A binder for the SPX domain-containing protein from Pooideae faced a mixed chemical surface: helices that set aromatic and aliphatic side chains beside small hydroxyl groups and charged residues. It had to cover the greasy parts without leaving polar groups cut off from both water and a partner.

Target sequence: MKFGKWLKRQIEQSLPAWREHFLRYKELKGIVSSAAPPSPAEFVALLEADIDKINAFFIEQEEEFIIRHRELQEAIRRAVEREAAAEVAAIRREMVNFHGEMVLLLNYSSVNYIGLAKILKKYDKRTGAALRLAVVETAVLGQPFFTAEAVSLMVKECEAMMMFPAAAAAASASAGPGEAMAAAAAEQRVFRDTVAALLAMEDVRSGSSTRGRHSLPPLTLPDSDWLRSFQPPSPIPIQTQ

Starting minibinder, 64 residues: MSSEERRRRLREFAEKARRTYPHDHKLGIHYFELMYKIENGTDEEVEEAAELFLKVLEENEAAQ

Predicted starting complex, target first:
């Protein structure tokens, strides 16, 4: 299957209102495949316009999620204090839906990154340029849509509140948000460096792709018993529709 | 085991593993790359993508 069709299918699994905000991969592919592809500077300018749109949409959703997360934290804390079991159950159901939306925004980030990396690879192959690593490092890895630090942290905190509301309520009252954000930021810096290193290694392999074909260690798939150990409670929203 | 059957089992495993750590953005990126390679890649490309996905998954398991 062509990458563009595969990508479109991933976008269709997102919220309908979000689908127009994804990378315009088909249009970019047409530009790269034209008889006279743009210069590196012109192509970067086109990509930066798309990156800006992706980032602006991500930030808008992230800001709404930060507010909603804070409201849900406060609501669950108060419901736990009042021992209002029905209210706690209602808030947990709302947290399930919120969790799902946040995971979809992380998928939005991942899908757009993969599309950007792929179109840059296609441009470099067509033109002999070496834009992919440089553009990813300078225009992508530092962007809020890619790092997704606050959303990743909110997903983790939401899971804790859904599973252990009283413990999460107590932890939220004692732990400052600055400490949690600082730890997440440090982890995200390591992540960004790892991604850059992997892209650099992939570019080296592509330059020698058919040549010495490096052996990777054989993959041993886990048996069915190992798979059974990965049965967490639903509701993870990345299931196929 | 045939390539098709190996890819089917890997897809099912990866889908379950991804649902276990939905907060991990690094795992998410490798998950989507693996899903693409399973459908459209060579057996070698699938094995390479799977190895990267498993490395990140093992990091999450070790952090338990």

Every structure here, and every gain, loss or lack of change, was estimated by computation rather than measured. Each mutant was built from and compared with the best design so far, called the reference.

The mutant T20W/E47M had far weaker predicted binding than the starting design. Binder T20, in helix 1, had no stable target contact, while E47, in helix 3, rested against target L219. Both replacements added hydrophobic surface, but the mutant could not be placed reliably, leaving the cause unclear.

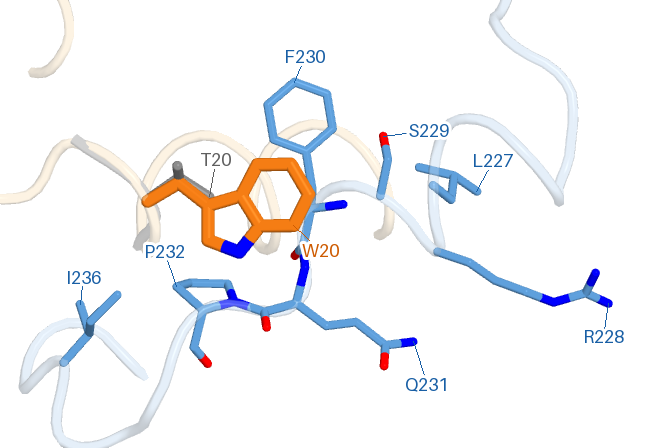
T20W laid onto the reference pose, with the old side chain gray, the new one orange and target residues, including L227, F230 and P232, blue. Each close-up shows one of several predicted models, with close polar atoms joined by dashes; the text goes by what most predictions agree on, which may be fewer bonds.

R19N/T20S was expected to hurt greatly. Neither helix 1 residue had steadily touched the target, and no dependable complex emerged. The contacts did not explain this, although asparagine and serine are poor helix formers and may have unsettled the binder itself.

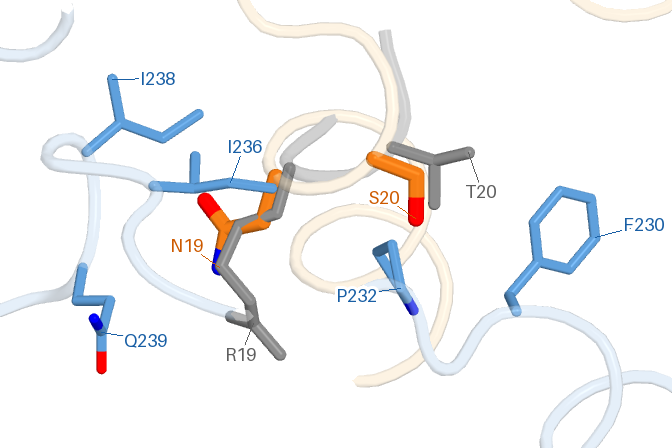
R19N/T20S laid onto the reference pose, near target F230, P232 and I236.

With L54E/K55E, predicted binding was much weaker. These helix 3 positions also lacked lasting target contacts, and the mutant's placement was uncertain. Adding two acids to a glutamate-rich helix, one at the cost of a leucine, may have destabilized the fold.

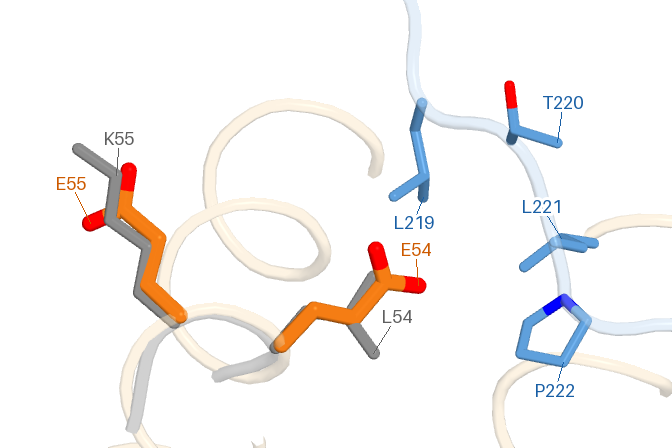
L54E/K55E overlaid on the reference pose, beside target L219, L221 and P222.

H23F/E39G made predicted binding far weaker. In the reference, binder loop residue H23 lay against target V155 and K156 and hydrogen-bonded through its backbone to target S152, while binder E39 formed a salt bridge with target R9. Glycine could not keep that bridge and might have loosened helix 2, but without a credible pose neither replacement could be singled out.

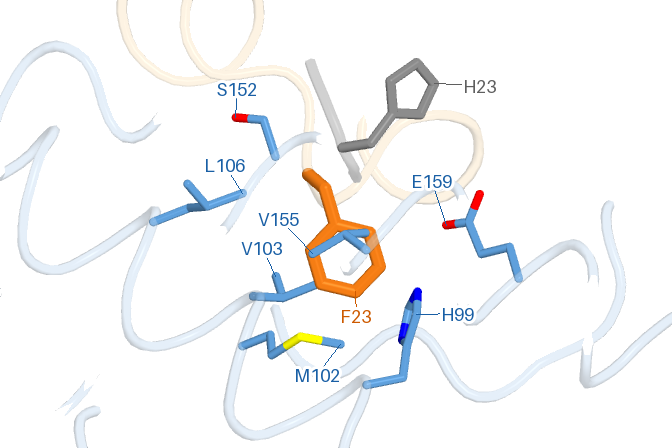
H23F laid onto the reference pose, near target H99, S152, V155 and E159.

For R6L/F32V, predicted binding was again much weaker. Binder R6 had only grazed target L219, whereas F32, in helix 2, sat among target W6, N107, S110, V111 and I114. Short, branched valine would probably reach less of this partly polar patch, though the paired replacements and an unresolved pose left that an inference.

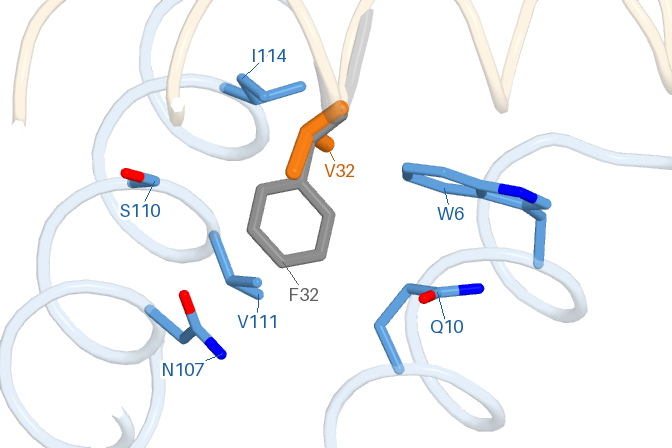
F32V overlaid on the reference pose, facing target W6, N107, S110 and I114.

F32K/E61K was expected to hurt severely. Binder E61 had no regular target partner, and the mutant found no trustworthy orientation. Lysine at binder position 32 would have brought a positive charge toward target W6 and I114, into a patch with no acid to balance it, which may have contributed.

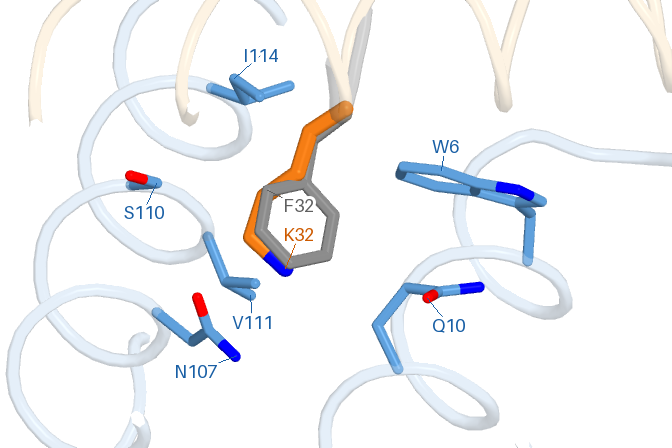
F32K laid onto the reference pose, near target W6, Q10, S110 and I114.

F13L/K37D gave far stronger predicted binding and became the reference. Binder F13 had leaned on target P222, W226 and L227, but L13 kept no steady contact. Binder K37 had lacked a stable partner, whereas D37 formed a salt bridge with target K118. Reversing the charge near a target lysine plausibly helped, but the binder also adopted a different pose, and the two replacements were not tested separately.

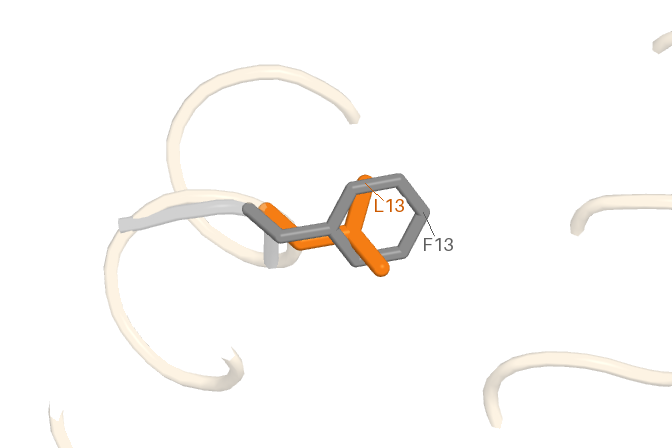
F13L with the old binder laid onto the new pose, where no target residue was close enough to draw.

Against this new reference, R18F/I29W had much weaker predicted binding. Binder R18 had made no persistent contact, while I29 nestled against target S110, Y113 and F146. Tryptophan may have been too bulky for that space, although no reliable model of the complex showed a clash.

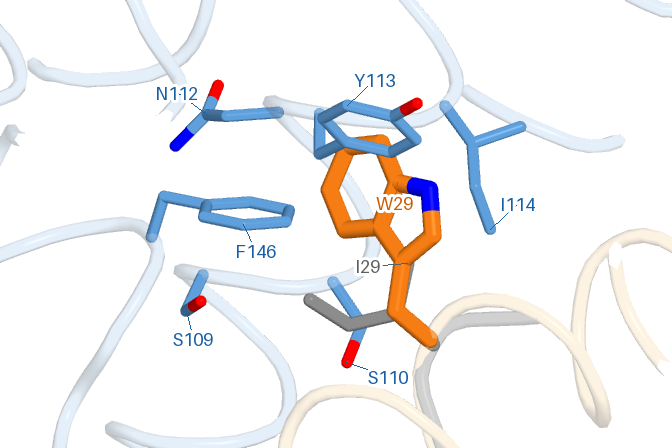
I29W overlaid on the reference pose, among target S110, Y113 and F146.

The pair H25F/F32Y was expected to hurt greatly. Binder H25 had touched target L106 and A148 and hydrogen-bonded to target S109; binder F32 had covered target W6, S110 and I114. Phenylalanine could not supply histidine's side-chain hydrogen bond, and tyrosine added a hydroxyl needing room and a partner. Either might explain why no convincing pose was found.

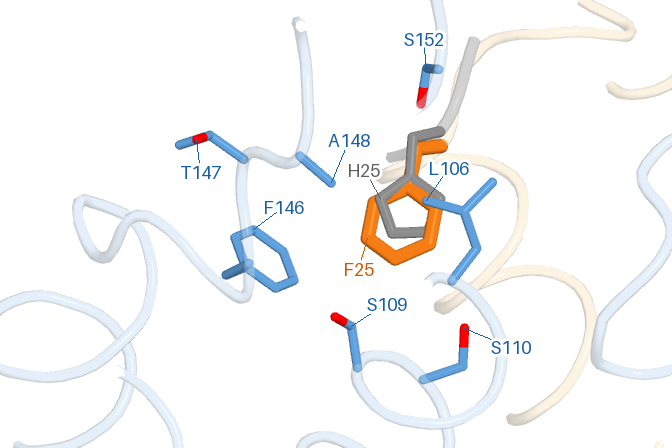
H25F with target L106, S109, F146 and A148.

Predicted binding was far weaker for Y36R/L52I. Binder Y36 had fitted against target F3, W6 and K118 and hydrogen-bonded to the backbone of target M1 and F3, while binder L52 merely brushed target R132. The mutant's placement was doubtful, but trading an aromatic ring for a positive charge beside target K118 seemed the likelier problem.

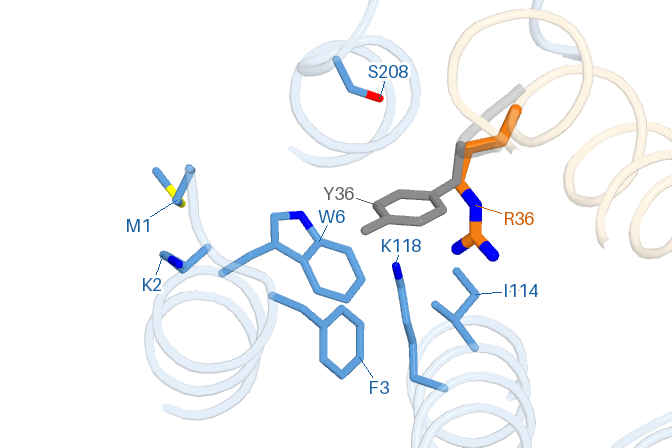
Y36R with target M1, F3, W6 and K118.

E33F/E45Q also left predicted binding much weaker. Binder E33 had lain against target I114, and binder E45 had made only glancing contact with target K121. No secure pose resulted. Removing two acids near a lysine-bearing target helix may have spoiled the charge match, or the rigid phenylalanine may have fitted poorly.

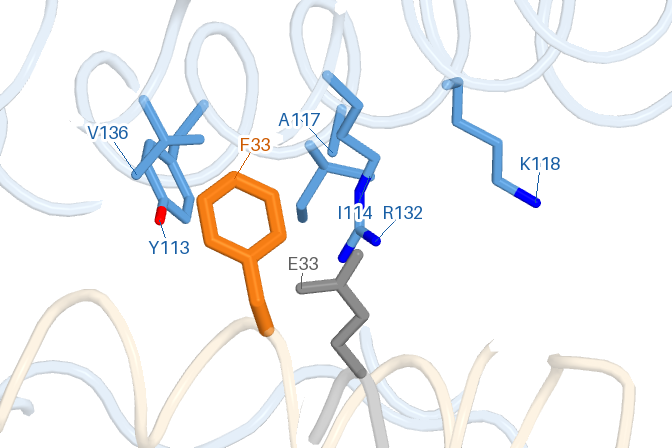
E33F with target Y113, I114, A117 and K118.

E15Q/E48L was expected to hurt by a large margin. Binder E48 had formed a salt bridge with target K121, whereas L48 held no steady contact. Binder Q15 just reached target D223, where E15 had had no stable partner. Elsewhere, binder E45 took over the bridge to target K121, and binder N40 lost its packing against target M1. The substitute bridge apparently did not make up for these changes.

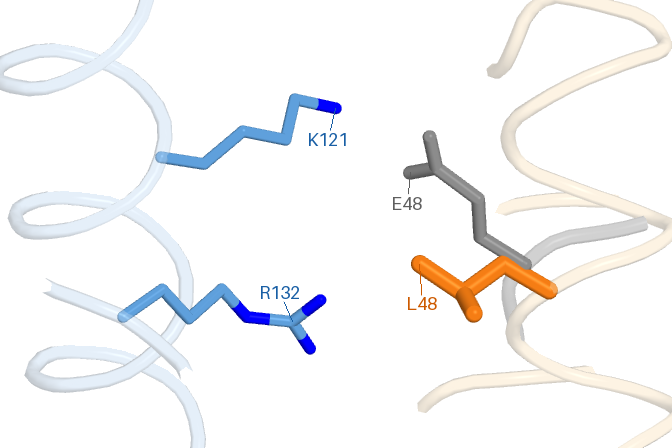
E48L with target K121 and R132.

With H23F/H25F, predicted binding was far weaker. In this reference, binder H23 contacted target K156 and E159, hydrogen-bonding to the latter, and binder H25 hydrogen-bonded to target S109. The mutant could not be positioned with confidence. Phenylalanine offered a ring without polar atoms, suggesting that at least one site needed more than a flat side chain.

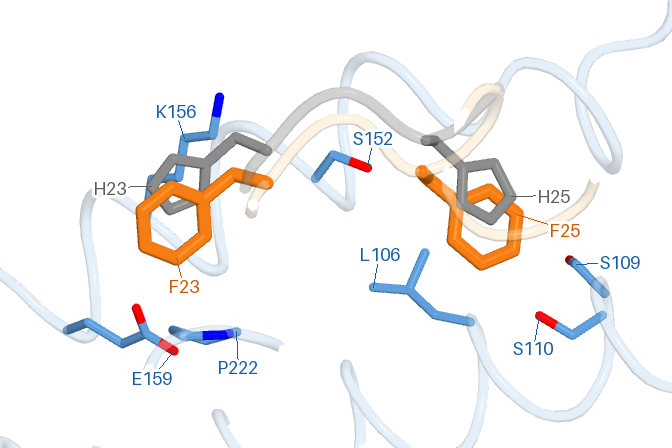
H23F/H25F with target L106, S109, K156 and E159.

F32D/Y36F was expected to help, and both replacements were carried forward. Binder D32 exchanged the ring's packing against target W6, S110 and I114 for a hydrogen bond to S110. Binder F36 stayed against target F3, W6 and K118 but lost tyrosine's hydrogen bonds to the target backbone. The pose shifted, and binder K26 came to rest on target F146. Neither replacement could take sole credit, but the ring at 32 and the hydroxyl at 36 were dispensable in this combination.

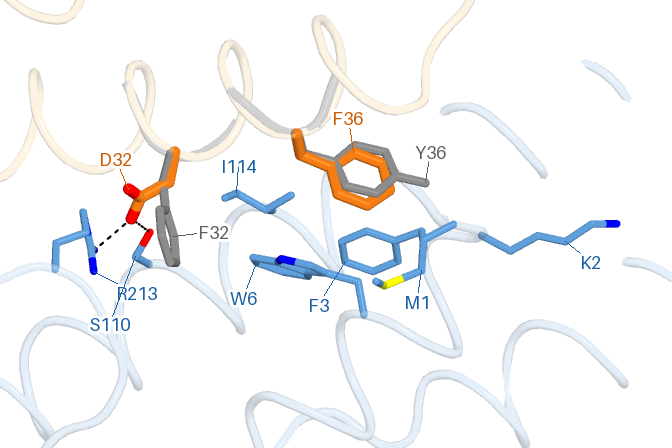
F32D/Y36F with the old binder laid onto the new pose, near target F3, W6, S110 and I114.

D32Q/N60V made predicted binding stronger and was kept. As the pose shifted again, binder Q32 retained the hydrogen bond to target S110, added one to target N107, and lay against target W6 and I114. Longer, neutral glutamine appeared to satisfy both the polar and the greasy parts of this patch. Binder position 60 had no steady contact before or after, although an indirect effect of valine could not be excluded.

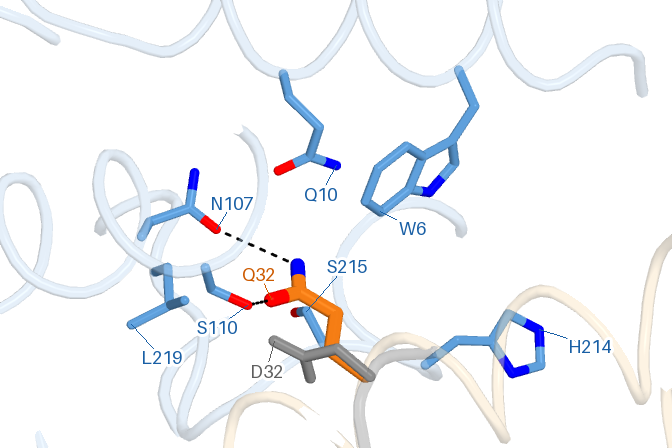
D32Q with target W6, Q10, N107 and S110.

The best design overall carried F13L/F32Q/Y36F/K37D/N60V relative to the start, with far stronger predicted binding and a confidently modelled interface.

Final sequence: MSSEERRRRLRELAEKARRTYPHDHKLGIHYQELMFDIENGTDEEVEEAAELFLKVLEEVEAAQ

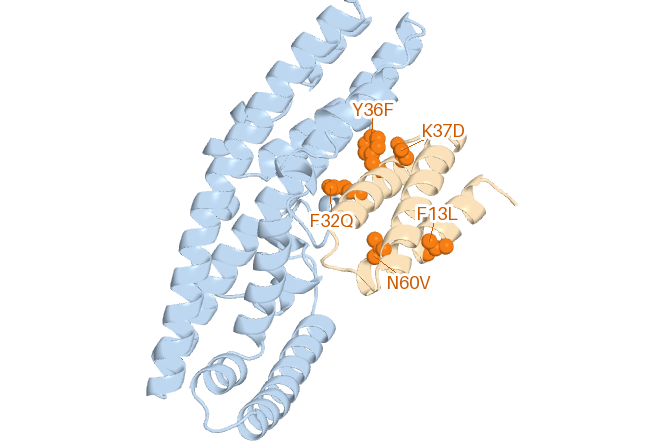
The whole final complex, with the target pale blue, the binder pale orange and side chains that differ from the start as orange spheres.

The predictions favored an interface carried mainly by binder helix 2. Its hydrophobic contacts called for a medium-sized aliphatic residue at 29, against target Y113 and F146, and an aromatic ring at 36, against target F3 and W6. Between them, binder position 32 did best with glutamine, able both to pack and to hydrogen-bond. Binder K26, H30, E33 and N40 added contacts with target F146, Y113, I114 and M1, respectively.

Around this core, the predictions favored matched polar partners: binder H23 and H25 hydrogen-bonding to target E159 and S109, and acids at binder 37 and 48 pairing with target K118 and K121. They disfavored mutants with phenylalanine at binder 23, 25 or 33, tryptophan at 29, valine at 32, a positive charge at 32 or 36, or leucine at 48. Because replacements came in pairs, each warning remained tentative, and even positions without steady target contacts could not be assumed free to change.